The target is a GXGXG motif protein from Rosistilla: MSDEAKSESLATIDISELDAGEVLERLRAVEMPETIDHDTPSIELRRARGGDNLLMGLDKPWRIDVRGTLGDYALAFNRLAHVRVRGSVGDGLGESMVSGAVRVHGNAGVGVGVAMTGGTLAVYGNAGDGCAAALRGGEVFVRGDVGHNAAHGALHGTLVIGGDAGMNLGEAMMDAMIFIRGRIGSLGQGVAELPLIPKDSVRLGLLLINAGIRGDAKDFRRIVPQRVFDEEQRRKGVIGHPSWR

The starting design is a 73-residue minibinder: MSEYVDEIFDSSKDLAEVVDKVKYLKDEKGVPKDEAMKIFVEVLEKIKKELGSKSELINKPFNAFMNNAHLIL

Folding the sequences together gives this model.
């Protein structure tokens, strides 16, 4: 008996025996509509068994639904695709992602979203160390916990942490911002913690909706570069004119 | 060939620009695929070397891209 769903999939591909190159070949062979929008059915990939380097370098606006688990460097360098992974992934999820959207329902390993320049990356479970390190743009969401060194050296973009963070959160971060709900092991060098302000609360609420993450923005605090903290304190008169110290 | 490597390294600000320029060599200038892959790897090695005093967290991804250039190009 066929277990083929009667759902509206554009195609269904069993990838249990395919390597990374073969998966890309099968994806490129799918006849795509001339116009792809939110109503276009997904391509379903079944029986993903944790192989590494899967879905690397996607350069078309594919809509992909993955059933199972992926290994290391899943969706690295995604340029345009919209991908949902129903299981967990390994290290390096979405490394150097340029645009598109990636949602992982399970856990992810070390280096989620490292060096991303754009797009939206969401992990609904936990992520490991180095989440959003060297972030250059885009948004990274982790509903659960992250490990140590999150947002290390991030230049631009946003990291949202629904759970706890480890040590050195935001170390050497420049124009990026972190929103966090949970406990912080320690702050990194060059950052400070501030409460939300109305502008950030609205922005965070929109980001949570875009990521498909339910939650109340008011429960979050923000971690900002020290420069931003100092500027806000000066405007409030907390850090006075040097001649008055 | 080294001229392509130096030119792309000097003119690119991120990985996407490197990929686009190497693809241009392959697709528009007739550079064979295996030669384009070599150019890509050499450019990434130069970038990794420039970043080499930074954390392993940044350097490991460049190794993955170099080893999987055939998937990207």

The site is built mostly from loops. The target's M56, Y73, A76 and F77 form a largely hydrophobic surface, extended by A20 and L24 on a helix and bordered by the charged D59, R79 and E95. The binder meets it with helix 2, helix 4 and a C-terminal loop. Every structure and outcome here is computed, not measured.

## Variant 1: A64L and F65S

Problem: On binder helix 4, A64 touches the target's Y73, while F65 rests against its A76, F77, E95 and S96. True or false: A64L with F65S is predicted to outperform the starting design.

Solution: False, it is predicted to underperform, and it has no reliable docked position. Serine probably leaves a hydrophobic gap, and leucine may crowd Y73, but the effects cannot be separated. The starting design remains the current lead.

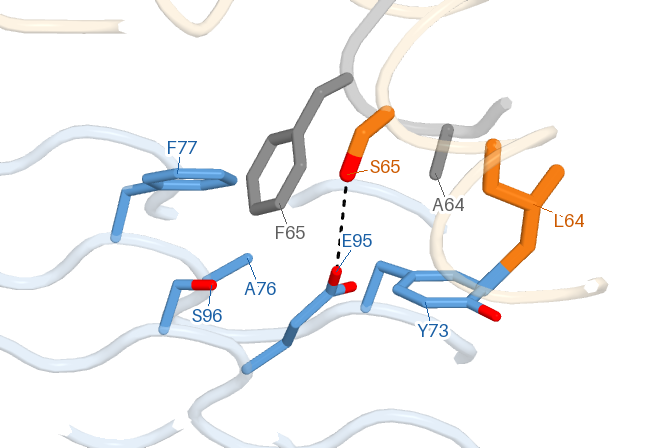
A64L and F65S, with old side chains in gray, new ones in orange, and target residues including Y73, F77 and E95 in blue. Dashes in these pictures mark polar contacts in a single prediction; the description keeps to bonds found in a majority of the models.

## Variant 2: P61A

Problem: P61, in binder helix 4, lies against the target's Y73 and E95. Is the P61A variant predicted to bind more tightly than the current lead?

Solution: Yes, more tightly. Alanine keeps only the E95 contact, so the gain may come from the backbone: proline lacks the amide hydrogen used in helical hydrogen bonds, whereas alanine suits a helix well. P61A is carried forward.

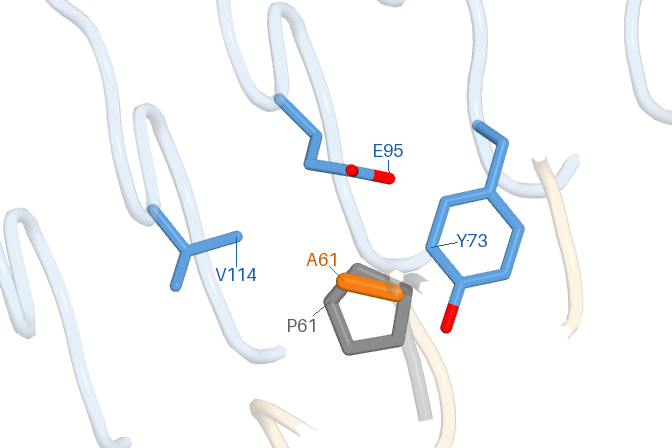
P61A beside target residues Y73, E95 and V114.

## Variant 3: N68I

Problem: N68, in the binder's C-terminal loop, touches the target's N53 and M56. Does N68I help or hurt predicted binding?

Solution: It hurts badly, and the binder can no longer be placed with confidence. Asparagine may support the loop through hydrogen bonds or a backbone shape that isoleucine cannot match.

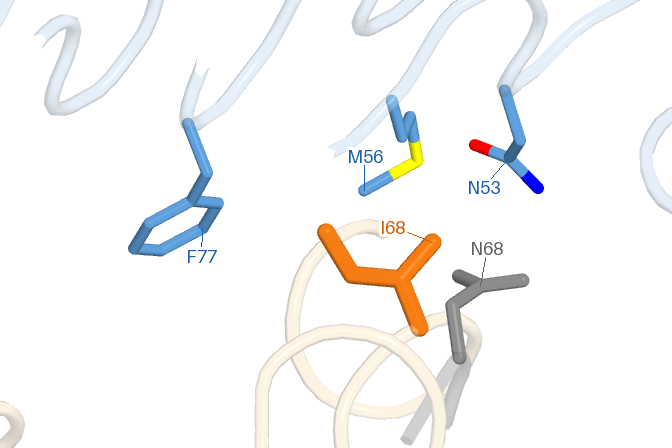
N68I near target residues N53, M56 and F77.

## Variant 4: L71F

Problem: In the same binder loop, L71 nestles among the target's A20, L24 and M56. Explain whether L71F gains or loses predicted affinity.

Solution: It loses a great deal. Phenylalanine keeps A20 and L24 and reaches the target's G21, but gives up M56, suggesting that the ring fits this spot poorly. A new salt bridge from binder K60 to target D72 does not rescue it.

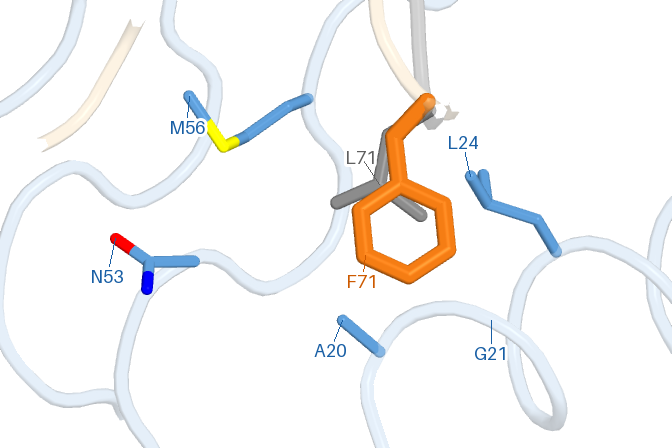
L71F among target residues A20, G21, L24 and M56.

## Variant 5: A61E

Problem: Binder A61, in helix 4, touches the target's E95. Describe the predicted binding consequence of A61E.

Solution: Decline, and a steep one. Glutamate contacts the target's Y73 and E95, bringing two negative charges together, and repulsion is the likely problem. The binder shifts and its A16 leaves target F77, although its D14 and K60 gain salt bridges to target R136 and D72.

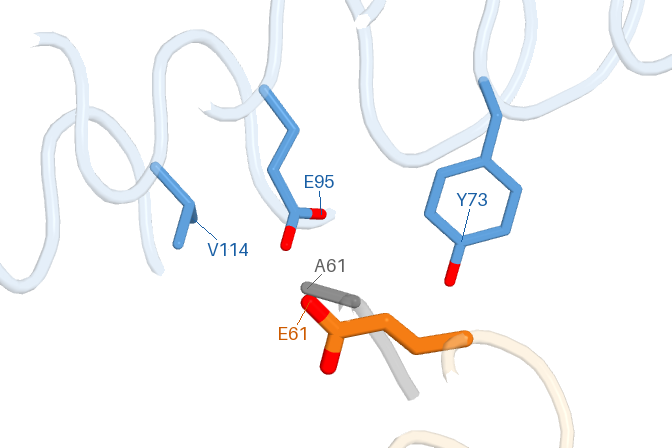
A61E with target residues Y73, E95 and V114.

## Variant 6: A61Y

Problem: The current lead still has A61 against the target's E95. True or false: A61Y is predicted to outperform it.

Solution: False, it is predicted to underperform. Tyrosine touches the target's E95, S96 and A115 and forms a hydrogen bond to S96, so the contacts alone do not explain the loss. The position may simply suit a small, helix-friendly residue.

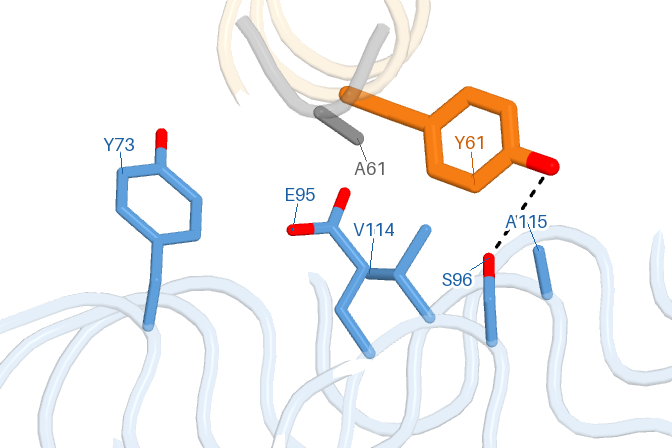
A61Y with target residues Y73, E95, S96 and A115.

## Variant 7: L15R

Problem: L15, on binder helix 2, leans on the target's F77. Is the L15R variant expected to bind more tightly than the current lead?

Solution: No, less tightly. Arginine trades F77 for a salt bridge with target E95, and binder F65 loses target A76. The ion pair probably cannot repay the lost hydrophobic packing and the cost of pulling charges away from water.

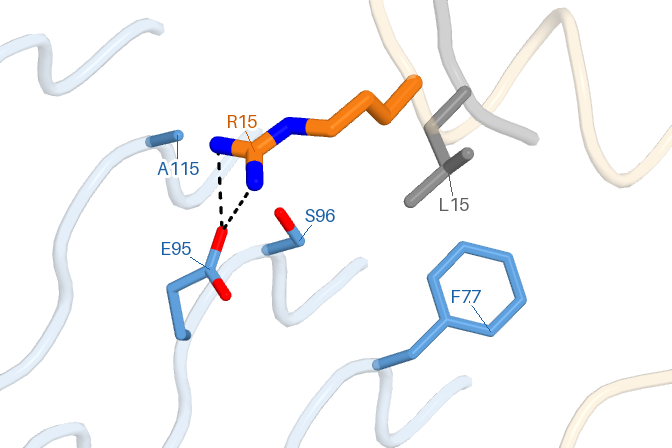
L15R near target residues F77, E95 and S96.

## Variant 8: I72L

Problem: I72, in the binder's C-terminal loop, sits against the target's M56 and F77. Does I72L help or hurt predicted binding?

Solution: It hurts severely, leaving no trustworthy docked arrangement. The two side chains are equal in size and both hydrophobic, so shape is the likely issue: isoleucine branches closer to the backbone.

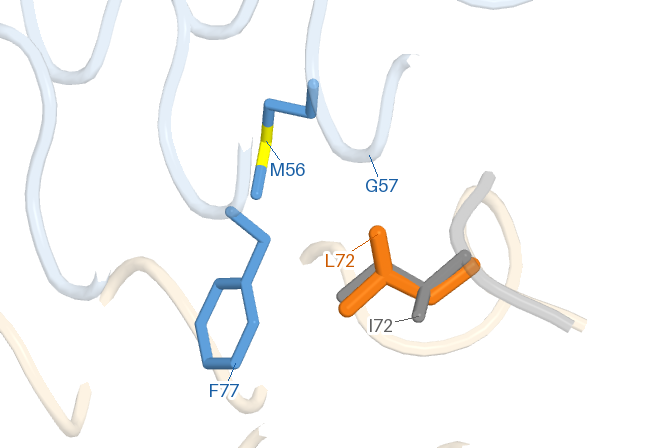
I72L beside target residues M56, G57 and F77.

## Variant 9: N68L

Problem: The binder's loop residue N68 contacts the target's N53 and M56. Explain whether N68L gains or loses predicted affinity.

Solution: It loses heavily, and the binder's placement becomes uncertain. Since leucine and isoleucine both fail here, losing asparagine's polarity or backbone preferences is a likelier cause than branching.

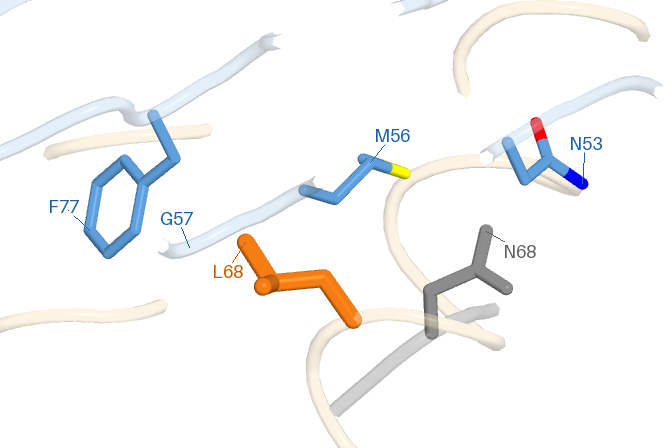
N68L with target residues N53, M56, G57 and F77.

## Variant 10: V19E

Problem: V19, on binder helix 2, touches the target's F77. What is the predicted binding consequence of V19E?

Solution: Decline. The drop is large, and no dependable binding geometry emerges. Pressing a carboxylate against a nonpolar ring would probably strip it of water while offering little in return.

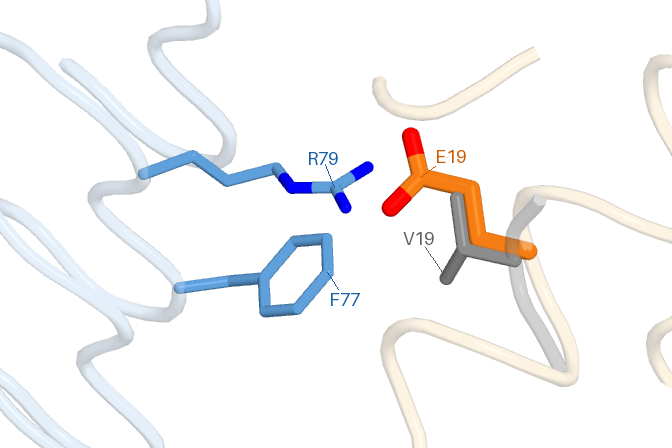
V19E, laid onto the earlier design's pose, with target residues F77 and R79.

## Variant 11: L57H

Problem: In the current lead, L57 of helix 4 touches the target's V114 and G130. True or false: L57H is predicted to bind the target better.

Solution: True, it is predicted to outperform the current lead. Histidine lies against the target's Y73 and V110 instead. Binder K60 gains Y73 and a salt bridge to target D72, and binder D14 reaches target R136, while binder A16 and A61 lose target F77 and E95, respectively. Helix 4 may sit better around Y73. L57H is kept alongside P61A.

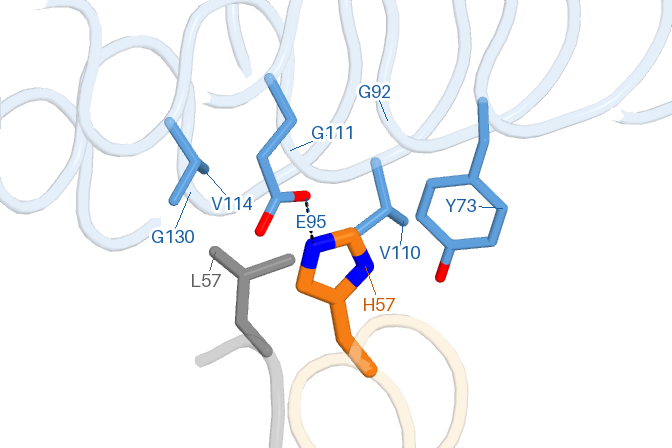
L57H among target residues Y73, V110, V114 and G130.

## Variant 12: L71R

Problem: The binder's loop residue L71 contacts the target's A20, L24 and M56. Is the L71R variant predicted to bind more tightly than the current lead?

Solution: No, far less tightly. Arginine retains A20 and L24 but, like phenylalanine, loses M56. This patch seems to prefer a compact aliphatic side chain that can span it.

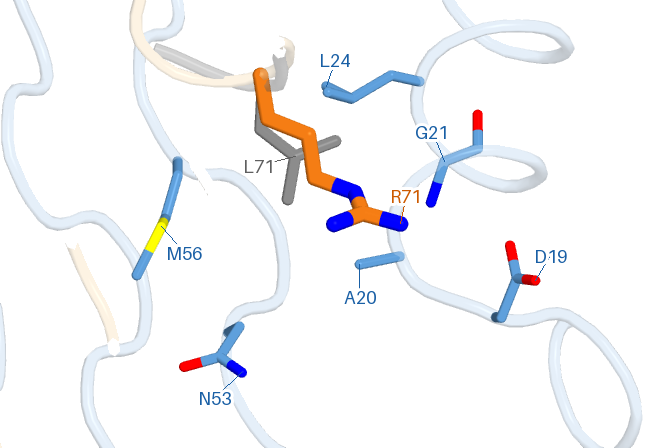
L71R among target residues D19, A20, L24 and M56.

## Variant 13: F65M

Problem: F65, on binder helix 4, now touches the target's M56, Y73, A76, F77 and E95. Does F65M help or hurt predicted binding?

Solution: It hurts greatly. Methionine holds only F77, and binder H57 slips off target Y73. A thin, flexible chain apparently cannot cover the surface that the aromatic ring does.

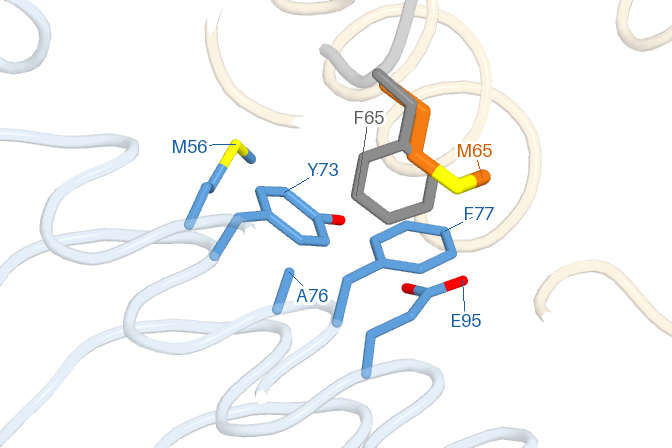
F65M with target residues M56, Y73, A76, F77 and E95.

## Variant 14: F65L

Problem: Binder F65 still lies among the target's M56, Y73, A76, F77 and E95. Explain whether F65L gains or loses predicted affinity.

Solution: It loses predicted affinity. Leucine keeps only E95, and although helix 4 picks up contacts elsewhere, binder K60 loses its salt bridge to target D72. As with methionine, being hydrophobic seems insufficient without the ring's size and shape.

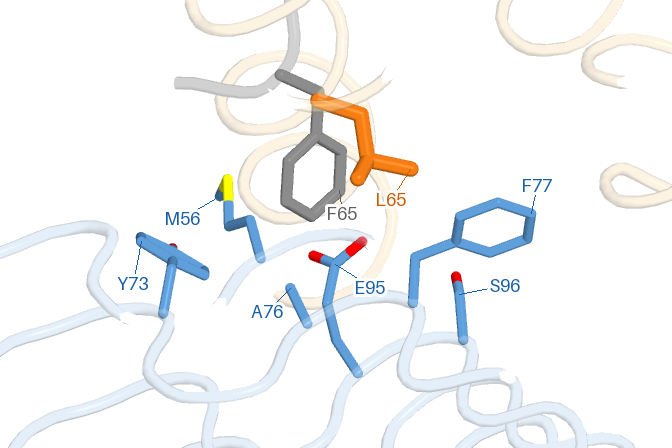
F65L with target residues M56, Y73, F77, E95 and S96.

## Variant 15: D14S and A69P

Problem: Binder D14, in the loop before helix 2, touches the target's R136; binder A69, in the C-terminal loop, makes no lasting target contact. Describe the predicted binding consequence of D14S with A69P.

Solution: Improvement. Serine still touches R136 and proline has no stable partner, while binder H57 and N68 lose target Y73 and N53, respectively. These contacts do not explain the gain. Serine might cap helix 2, or proline might stiffen its loop, but neither can be credited alone. Both join the current lead.

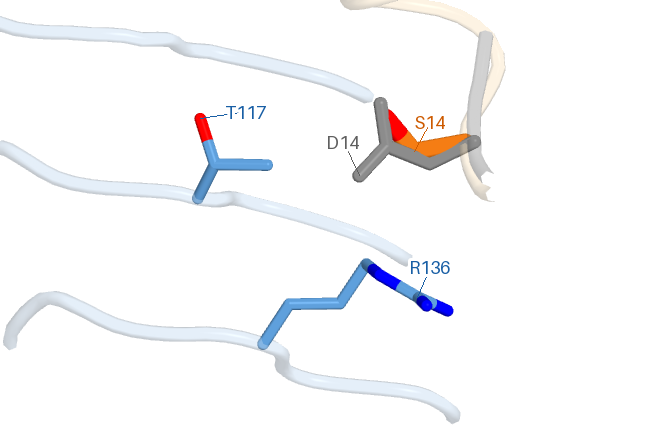
D14S near target residues T117 and R136.

## Variant 16: S14F and A16V

Problem: Binder S14 touches the target's R136, while A16 on helix 2 only grazes target F77, R79, S96, V98 and T117. True or false: S14F with A16V is predicted to outperform the current lead.

Solution: False, it is predicted to fall far short. Phenylalanine loses R136, valine merely brushes S96, and binder K23 moves close to the similarly charged target R79. Extra bulk at either position may disturb how helix 2 sits.

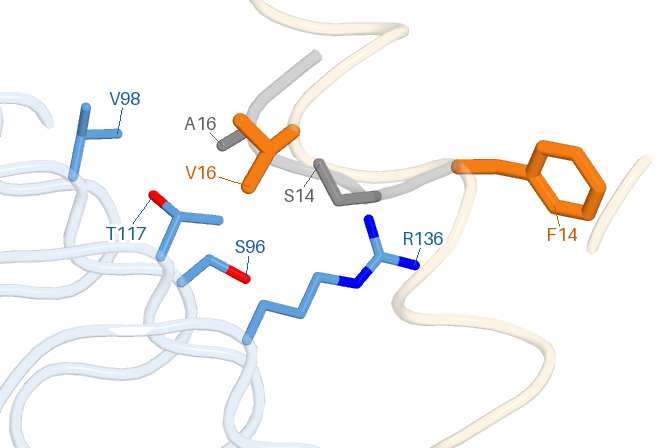
S14F and A16V with target residues S96, V98, T117 and R136.

## Variant 17: M66I

Problem: M66, on binder helix 4, has no persistent contact with the target. Is the M66I variant expected to bind more tightly than the current lead?

Solution: No, about as tightly. Isoleucine also stays off the interface, which probably explains the tie. The current lead keeps M66.

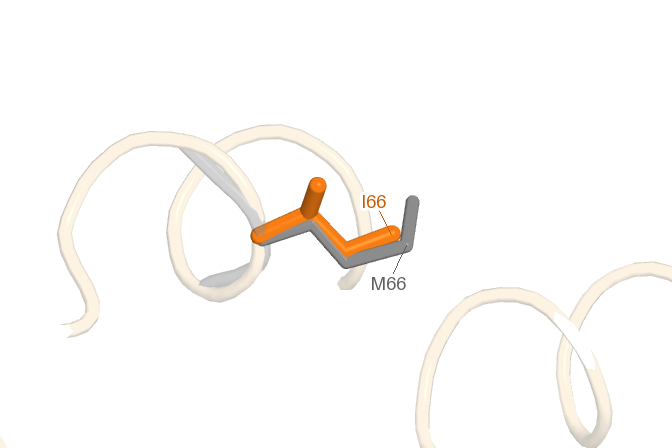
M66I, with no target residue close enough to be drawn.

## The best design and what the target favors

Variant 15 is the best overall, carrying D14S, L57H, P61A and A69P, and it is predicted to bind far better than the starting design.

Its sequence is: MSEYVDEIFDSSKSLAEVVDKVKYLKDEKGVPKDEAMKIFVEVLEKIKKELGSKSEHINKAFNAFMNNPHLIL

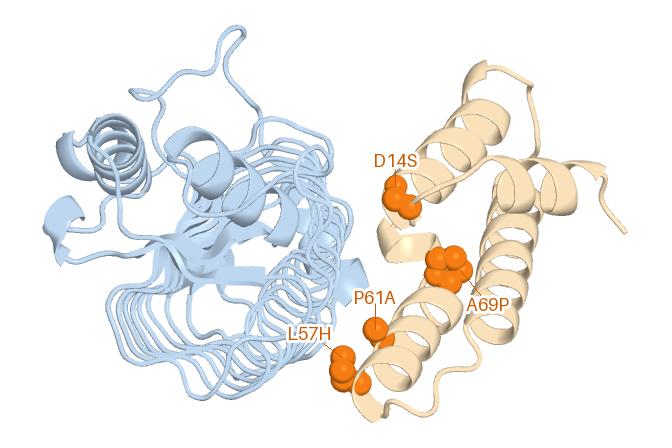
The final complex, with the target in pale blue, the binder in pale orange and side chains that differ from the start as orange spheres.

The predictions favor a closely fitted hydrophobic center. In the confidently modelled final interface, the aromatic ring of binder F65 spans the target's M56, Y73, A76, F77 and E95. The binder's aliphatic L15, V19 and I72 gather around target F77, and its L71 covers target A20, L24 and M56. Shape appears to matter as much as chemistry, since even I72L and F65L weaken predicted binding.

Around that center, the predictions favor alanine at binder position 61, where the backbone forms a hydrogen bond to target Y73, and histidine at 57, against target V110. They also favor keeping asparagine at 68, perhaps for loop structure, and taking S14 and P69 as a pair. Complementary charges line the rim: binder D20 pairs with target R79, binder K23 with target D59, and binder K60 with target D72 and D91. The backbone of binder K13 adds a hydrogen bond to target R136.

The changes to avoid, by these predictions, are charges at binder positions 15, 19 and 71, a ring at 71, an acidic or bulky residue at 61, aliphatic residues at 68, and added bulk at 14 and 16 together. A new salt bridge or hydrogen bond is no guarantee of better predicted binding, especially when it comes at the expense of the hydrophobic fit.